Shaping a nanobody against a GCN5 acetyltransferase

The target is a bacterial GCN5 N-acetyltransferase, possibly one domain of it. The site is a group of largely hydrophobic strands bordered by loops and a helix.

Target sequence: MLPLLYKYYSSGIWLTDDERDLVGVAYFAPERMTEGTWNLYLIAIHPKYQKRGRGTALLAQIEKMLVERGERILLVETSGLESFKYVRDFYHKCGFEEEARIRDFYQVGEDKIVFRKVLVT

Starting nanobody: EVQLVESGGGTVQPGGSLRLSCEVSGTSSKIILRGWDRQAPGKQRELVATILGGSDINYADSVKGRFAISRDKDKNTVYLEMNNLKPEDTAVYYCDVVSDSSGYFLGEFSWGQGTQVTVSS

Backbone model:
Amino acid sequence: MLPLLYKYYSSGIWLTDDERDLVGVAYFAPERMTEGTWNLYLIAIHPKYQKRGRGTALLAQIEKMLVERGERILLVETSGLESFKYVRDFYHKCGFEEEARIRDFYQVGEDKIVFRKVLVT
Amino acid sequence: EVQLVESGGGTVQPGGSLRLSCEVSGTSSKIILRGWDRQAPGKQRELVATILGGSDINYADSVKGRFAISRDKDKNTVYLEMNNLKPEDTAVYYCDVVSDSSGYFLGEFSWGQGTQVTVSS
Repeated sequence: MLPLLYKYYSSGIWLTDDERDLVGVAYFAPERMTEGTWNLYLIAIHPKYQKRGRGTALLAQIEKMLVERGERILLVETSGLESFKYVRDFYHKCGFEEEARIRDFYQVGEDKIVFRKVLVT
Repeated sequence: EVQLVESGGGTVQPGGSLRLSCEVSGTSSKIILRGWDRQAPGKQRELVATILGGSDINYADSVKGRFAISRDKDKNTVYLEMNNLKPEDTAVYYCDVVSDSSGYFLGEFSWGQGTQVTVSS
């Protein structure tokens, strides 16, 4: 099991993945004006540890924490550009589904893609 | 390849002050998170302070009101002002960045070699 350093800030929760070194970090927070909807704003893994399932493991810990808290939905967004397909594939692999697309959100020709996962107990 | 060089560590008496600096270079990717973490002897690493995006600042509870994180946009430098230092602040302090070629969703987490801070009576 990956050791996690848990810290709560007023706007959200930071998790770290630390077995011997700081392997990764994530930041997620409640969506305003909702009951039980959260956003994953940042998930990052040190390049030395990438492609070893560490991103998937960190995300699974996030989901576990939110399920234990009784939360309902986890959202994450990324770019619709072809160069970001691997990010979209990562979220699909982790059980998220594309929920929305906002055309030209970041700039002309670059859509925002919103992924959604239902958190159930 | 992201390069981070920490400086400004040293030995101080309890109640003293230090200012840590971190120079960030070697990336054309947008930096979406800047921060500091620390590792005390025999302890796990813990996040101390972060700047998410341009202005969303967070602190660990143990350092709130004593530490201040800031950045110099022109020099791509991150600072940590440490005041009213206590023996439990003794640790190696690491500068952290998340650089992101894909926006705010799945980033690359990097840290430097660290700078030693020792608070001894």

Structures and outcomes here all come from computation, with no assay behind them. Numbering is sequential along each chain. Edited residues belong to the nanobody, and the residues they touch belong to the target.

The first mutant edits CDR3: Ser102 to Lys, Glu108 to Asp and Phe109 to Leu. Ser102 touches Phe84, Glu108 touches Pro47, and Phe109 fills a hydrophobic patch around Leu22, Val25 and Ala44, with a backbone hydrogen bond to Ile45. Together the edits help predicted binding, making this the running best. Leu109 keeps those contacts, Lys102 makes little contact, and Asp108 adds a hydrogen bond to Gln50 that may contribute.

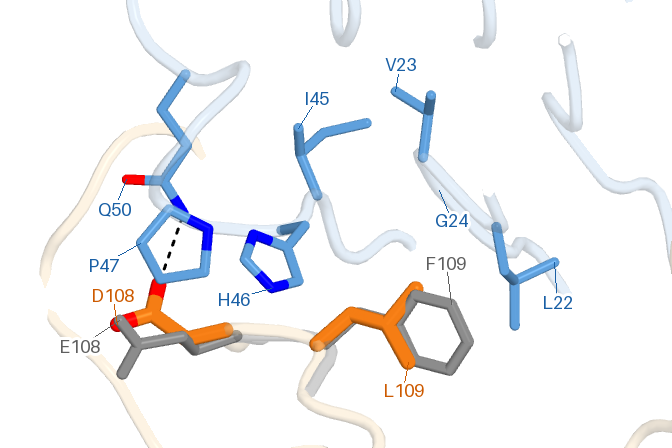
Phe109 to Leu and Glu108 to Asp near the target's Leu22, Pro47 and Gln50, with old side chains gray, new ones orange and target residues blue. Throughout, dashed lines are the polar contacts of just the one model drawn; a bond that most other predictions lack is treated as absent in the text.

Next come Val98 to Phe and Leu106 to Val in CDR3. Val98 rests against Leu42 and Ala44, while Leu106 grazes Ile43 and Glu77. This mutant is predicted to bind far more loosely than the running best. No reliable complex emerges, though one guess is that the ring crowds the strand.

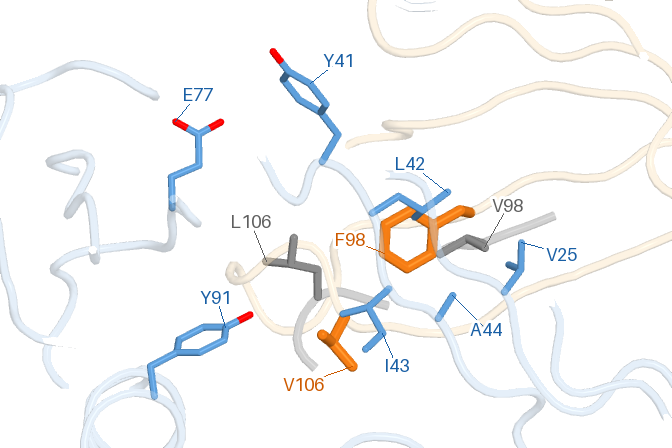
Leu106 to Val and Val98 to Phe by the target's Leu42, Ala44 and Glu77.

Another mutant combines Ile32 to Val in CDR1, Leu52 to Val in CDR2 and Gly107 to Ser in CDR3. Ile32 and Leu52 both touch Leu42, Leu52 also meets Tyr27, and Gly107 skims Ile43 and Ile45. Predicted affinity decreases. The nanobody repositions and Ser107 gains backbone hydrogen bonds, but neither valine reaches Leu42, suggesting that side-chain length matters.

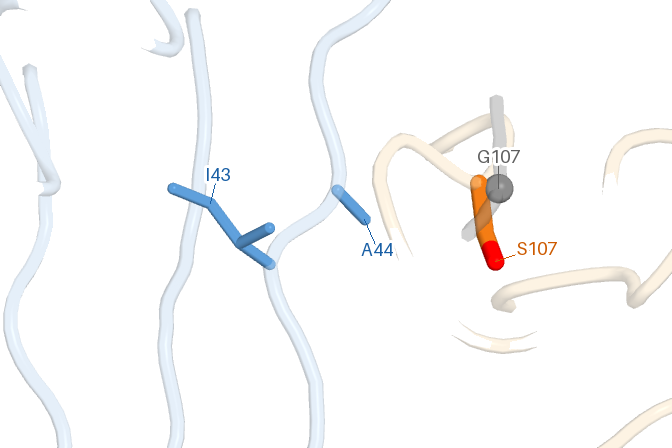
Gly107 to Ser beside the target's Ile43 and Ala44.

Phe105 to Tyr comes with Asp108 to Glu. Phe105 lies among Ile43, Ile45 and Phe90, and Asp108 bonds to Gln50. Expected affinity roughly equals that of the running best, which stays. Tyr105 makes little contact and Glu108 loses the bond, but a regained backbone bond from Gly107 to Ile43 may compensate.

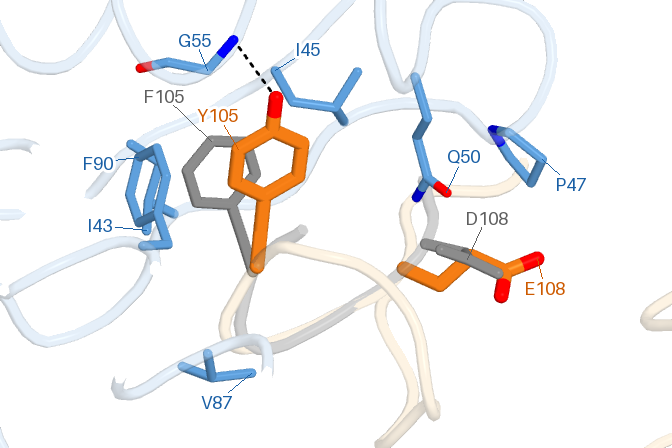
Phe105 to Tyr and Asp108 to Glu near the target's Ile43, Gln50 and Phe90.

Now the edits are Ile32 to Phe, Lys102 to Trp and Leu109 to Gln. The old residues touch Leu42, the fringe of Phe84 and the Leu22 patch, respectively. The combination badly hurts predicted binding. The complex is too uncertain to read, but a polar amide probably suits that greasy patch poorly.

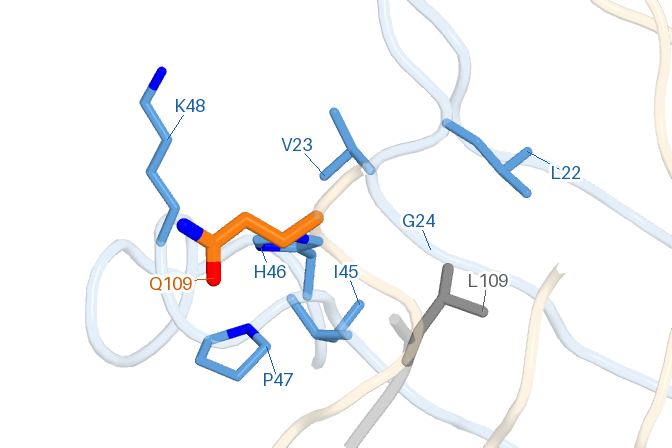
Leu109 to Gln, overlaid on the earlier pose, near the target's Leu22 and Ile45.

Leu33 to Asp in CDR1 joins Leu109 to Arg and Ser110 to Gly. Leu33 touches Trp14 and Leu42, Leu109 fills its patch, and Ser110 brushes His46. The mutant is predicted to be far looser, again without a trustworthy pose. Burying charges against hydrophobic surfaces is a likely cost.

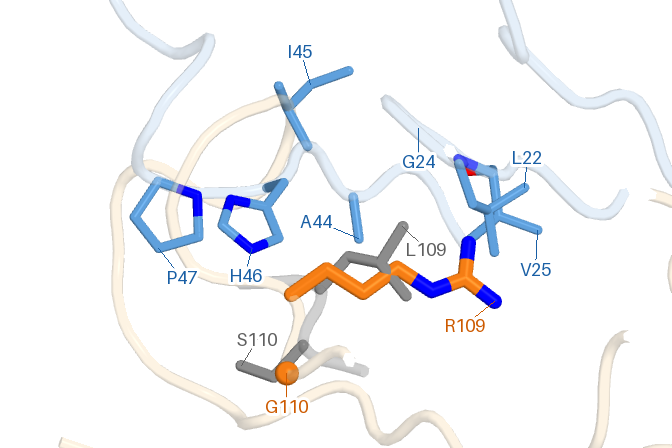
Leu109 to Arg and Ser110 to Gly, overlaid on the earlier pose, near the target's Leu22 and His46.

The next mutant carries Gly54 to Leu, Leu106 to Arg and Leu109 to Tyr. Gly54, in CDR2, has no steady partner, Leu106 grazes Ile43, and Leu109 bonds to the Ile45 backbone. Computed affinity falls. Leu54 and Arg106 find little to hold, while Tyr109 covers the patch but loses the bond, perhaps because its bulk displaces the backbone.

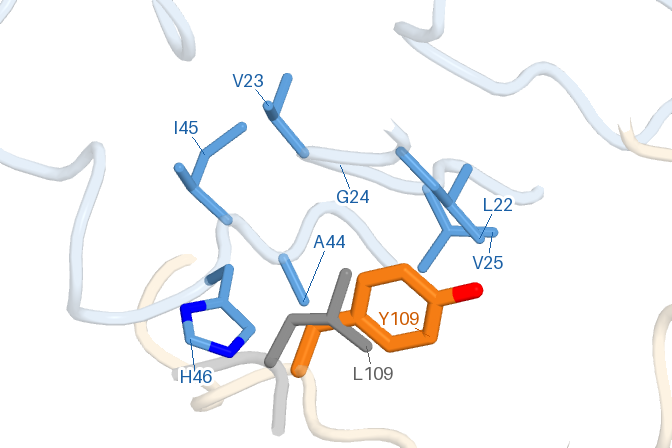
Leu109 to Tyr among the target's Leu22, Val25 and Ile45.

Tyr104 to Gly, Phe105 to Thr and Leu106 to Arg rework the middle of CDR3. Tyr104 touches Gln50 and Tyr86, Phe105 touches Ile43 and Phe90, and Leu106 is only lightly engaged. Predicted affinity about matches the running best, which is kept. Gly104 makes little contact, but Thr105 bonds to Tyr91 and the Ile43 backbone, and Arg106 meets Val87. These gains may offset the lost rings.

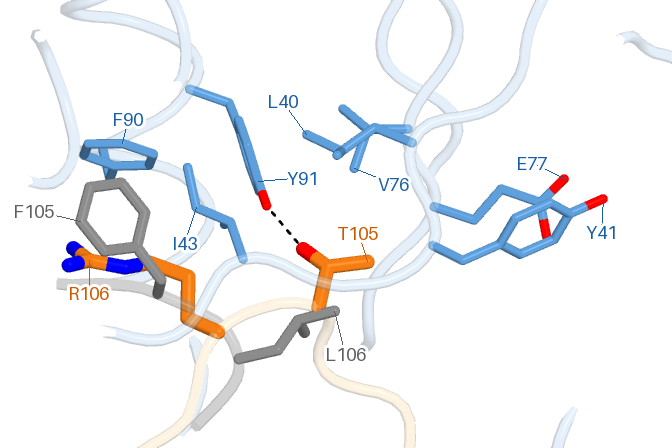
Phe105 to Thr and Leu106 to Arg near the target's Ile43 and Tyr91, with the old binder overlaid on the new pose.

In CDR2, Asp56 to Thr accompanies Asn58 to Phe. Asp56 grazes Tyr6 and Tyr9, and Asn58 touches Trp14. The pair helps predicted binding and becomes the running best. Thr56 reaches Tyr27 and Phe58 lies against Trp14, so less polar side chains seem to suit this aromatic surface. The nanobody's Arg45 also gains a salt bridge to Asp21.

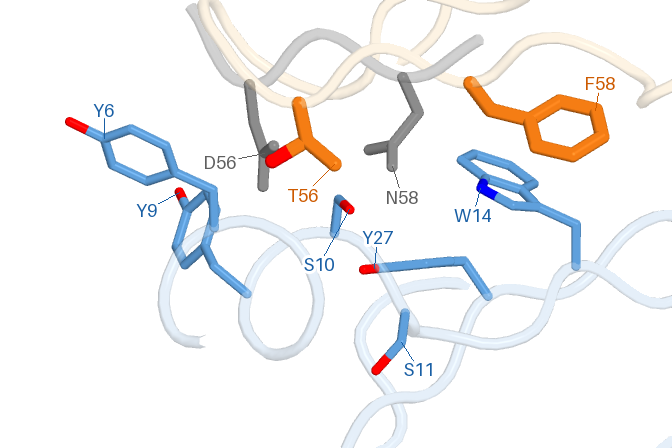
Asn58 to Phe and Asp56 to Thr by the target's Trp14 and Tyr27.

Leu52 to Lys, Phe58 to Tyr and Leu109 to Phe follow. Leu52 now spans Trp14, Tyr27 and Leu42, Phe58 touches Trp14, and Leu109 sits by Leu22. The prediction is a far looser binder. Both new rings stay engaged, but Lys52 loses its contacts and the nanobody's Ile32 leaves Leu42, making the new charge the main suspect.

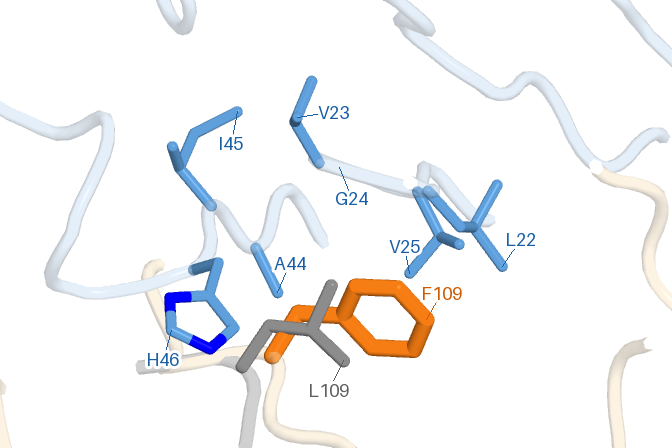
Leu109 to Phe near the target's Leu22, Val25 and Ala44.

Back in CDR3 are Asp96 to Ala, Asp100 to His and Leu106 to Lys. The aspartates brush Leu22 and Phe84, respectively, and Leu106 touches Val87. Modelled affinity drops sharply. His100 meets Phe84 and Lys106 bonds to the Glu77 backbone, but several framework contacts with Arg20, Asp21 and Leu22 vanish. The contacts do not reveal which edit is responsible.

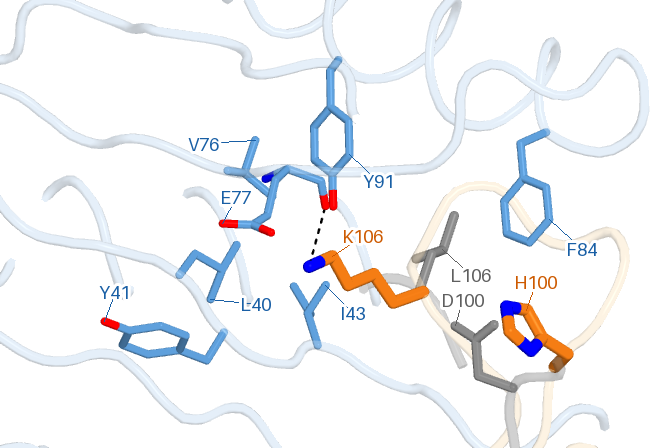
Leu106 to Lys and Asp100 to His near the target's Glu77 and Phe84.

Then come Ile32 to Trp, Leu33 to Gln and Tyr104 to Trp. Ile32 and Leu33 share Leu42, Leu33 also touches Trp14, and Tyr104 now sits by Phe84 and bonds to Glu110. Expected affinity trails the running best by a wide margin. Neither tryptophan finds a steady partner and Gln33 loses Trp14, suggesting that fit matters more than bulk.

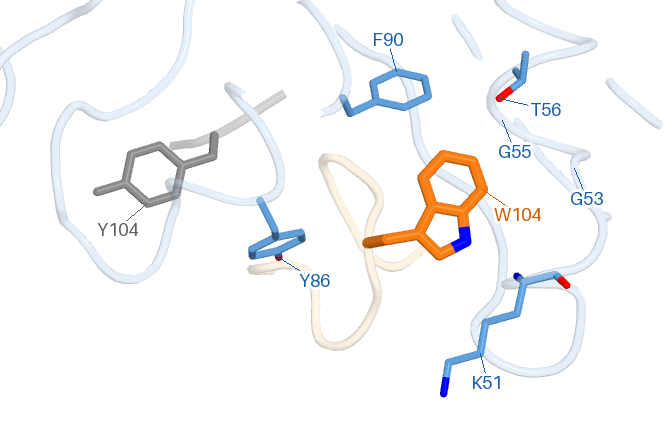
Tyr104 to Trp with the target's Lys51, Tyr86 and Phe90, the old binder overlaid on the new pose.

Another mutant takes Tyr104 to Pro, Phe105 to His and Leu106 to Gln. The old residues touch Phe84 and Glu110, Tyr41 and Glu77, and Val87, respectively. These edits help predicted binding and give a new running best. Pro104 rests on the target's Tyr106. His105 hydrogen bonds to that tyrosine, to Glu77 and to the Tyr41 and Ile43 backbones, while Gln106 bonds to Thr78, Tyr91 and the Glu77 backbone. This network likely satisfies polar groups that the hydrophobic side chains could not.

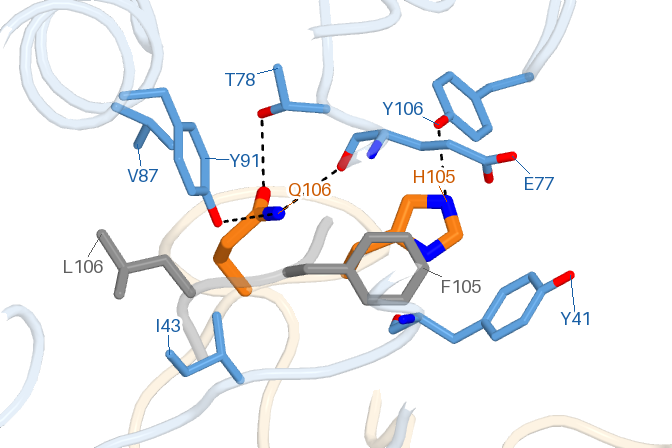
Phe105 to His and Leu106 to Gln among the target's Tyr41, Glu77, Thr78 and Tyr91.

Ile32 to Lys and Leu52 to Arg arrive with Tyr59 to Ser in CDR2. Ile32 and Leu52 cover Leu42, while Tyr59 has no steady partner. The mutant is predicted to be looser. Lys32 only grazes Leu42, Arg52 and Ser59 hold nothing, and the nanobody's Leu33 leaves Trp14. Charge again appears unwelcome on this face.

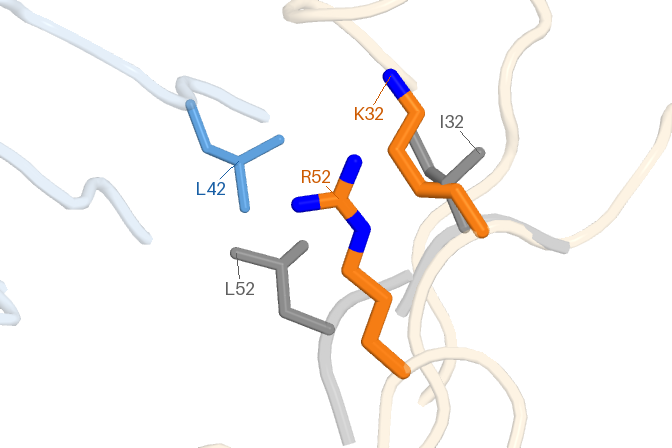
Leu52 to Arg and Ile32 to Lys by the target's Leu42, with the old binder overlaid on the new pose.

Ile32 to Val is also tried with Gly107 to Pro and Asp108 to Trp. Ile32 touches Leu42, Gly107 bonds to the Ile43 backbone, and Asp108 bonds to Gln50. Predicted affinity decreases steeply. The nanobody moves, both bonds disappear, and Val32 hardly reaches Leu42. Proline lacks a backbone NH, which may disrupt pairing with the target's strand.

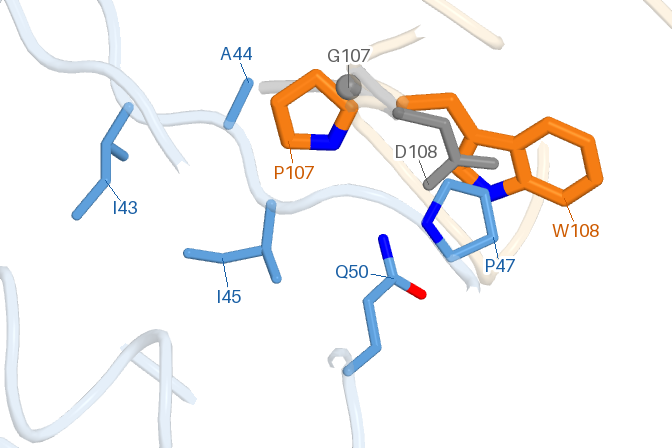
Gly107 to Pro and Asp108 to Trp along the target's Ile43, Ala44 and Gln50.

The overall best retains Lys102, Asp108 and Leu109, then Thr56 and Phe58, then Pro104, His105 and Gln106. It has a confidently modelled interface and far better predicted binding than the start.

Final nanobody: EVQLVESGGGTVQPGGSLRLSCEVSGTSSKIILRGWDRQAPGKQRELVATILGGSTIFYADSVKGRFAISRDKDKNTVYLEMNNLKPEDTAVYYCDVVSDSKGPHQGDLSWGQGTQVTVSS

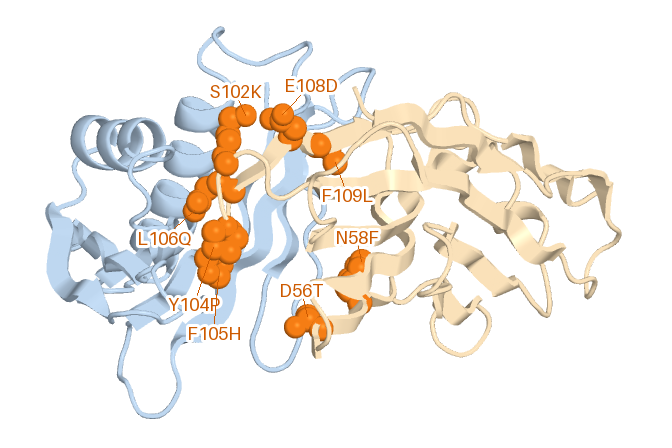
The final complex, target pale blue and nanobody pale orange, with changed side chains as orange spheres.

Because edits came in groups, individual preferences remain inferences. The predictions favor covering the target's Trp14, Tyr27 and Leu42 with the nanobody's Ile32, Leu33, Leu52 and Phe58, with Thr56 alongside. In CDR3, they favor a compact Val98, leucine at 109 in the Leu22 patch, and backbone bonds from Gly107 and Leu109 to Ile43 and Ile45. Polar side chains do best where partners await them, with His105 and Gln106 around Glu77 and Tyr91, and Asp108 by Gln50. The predictions argue against charged or polar residues at 32, 33, 52 and 109, shorter side chains at 32 and 52, rings at 32 and 98, and proline at 107.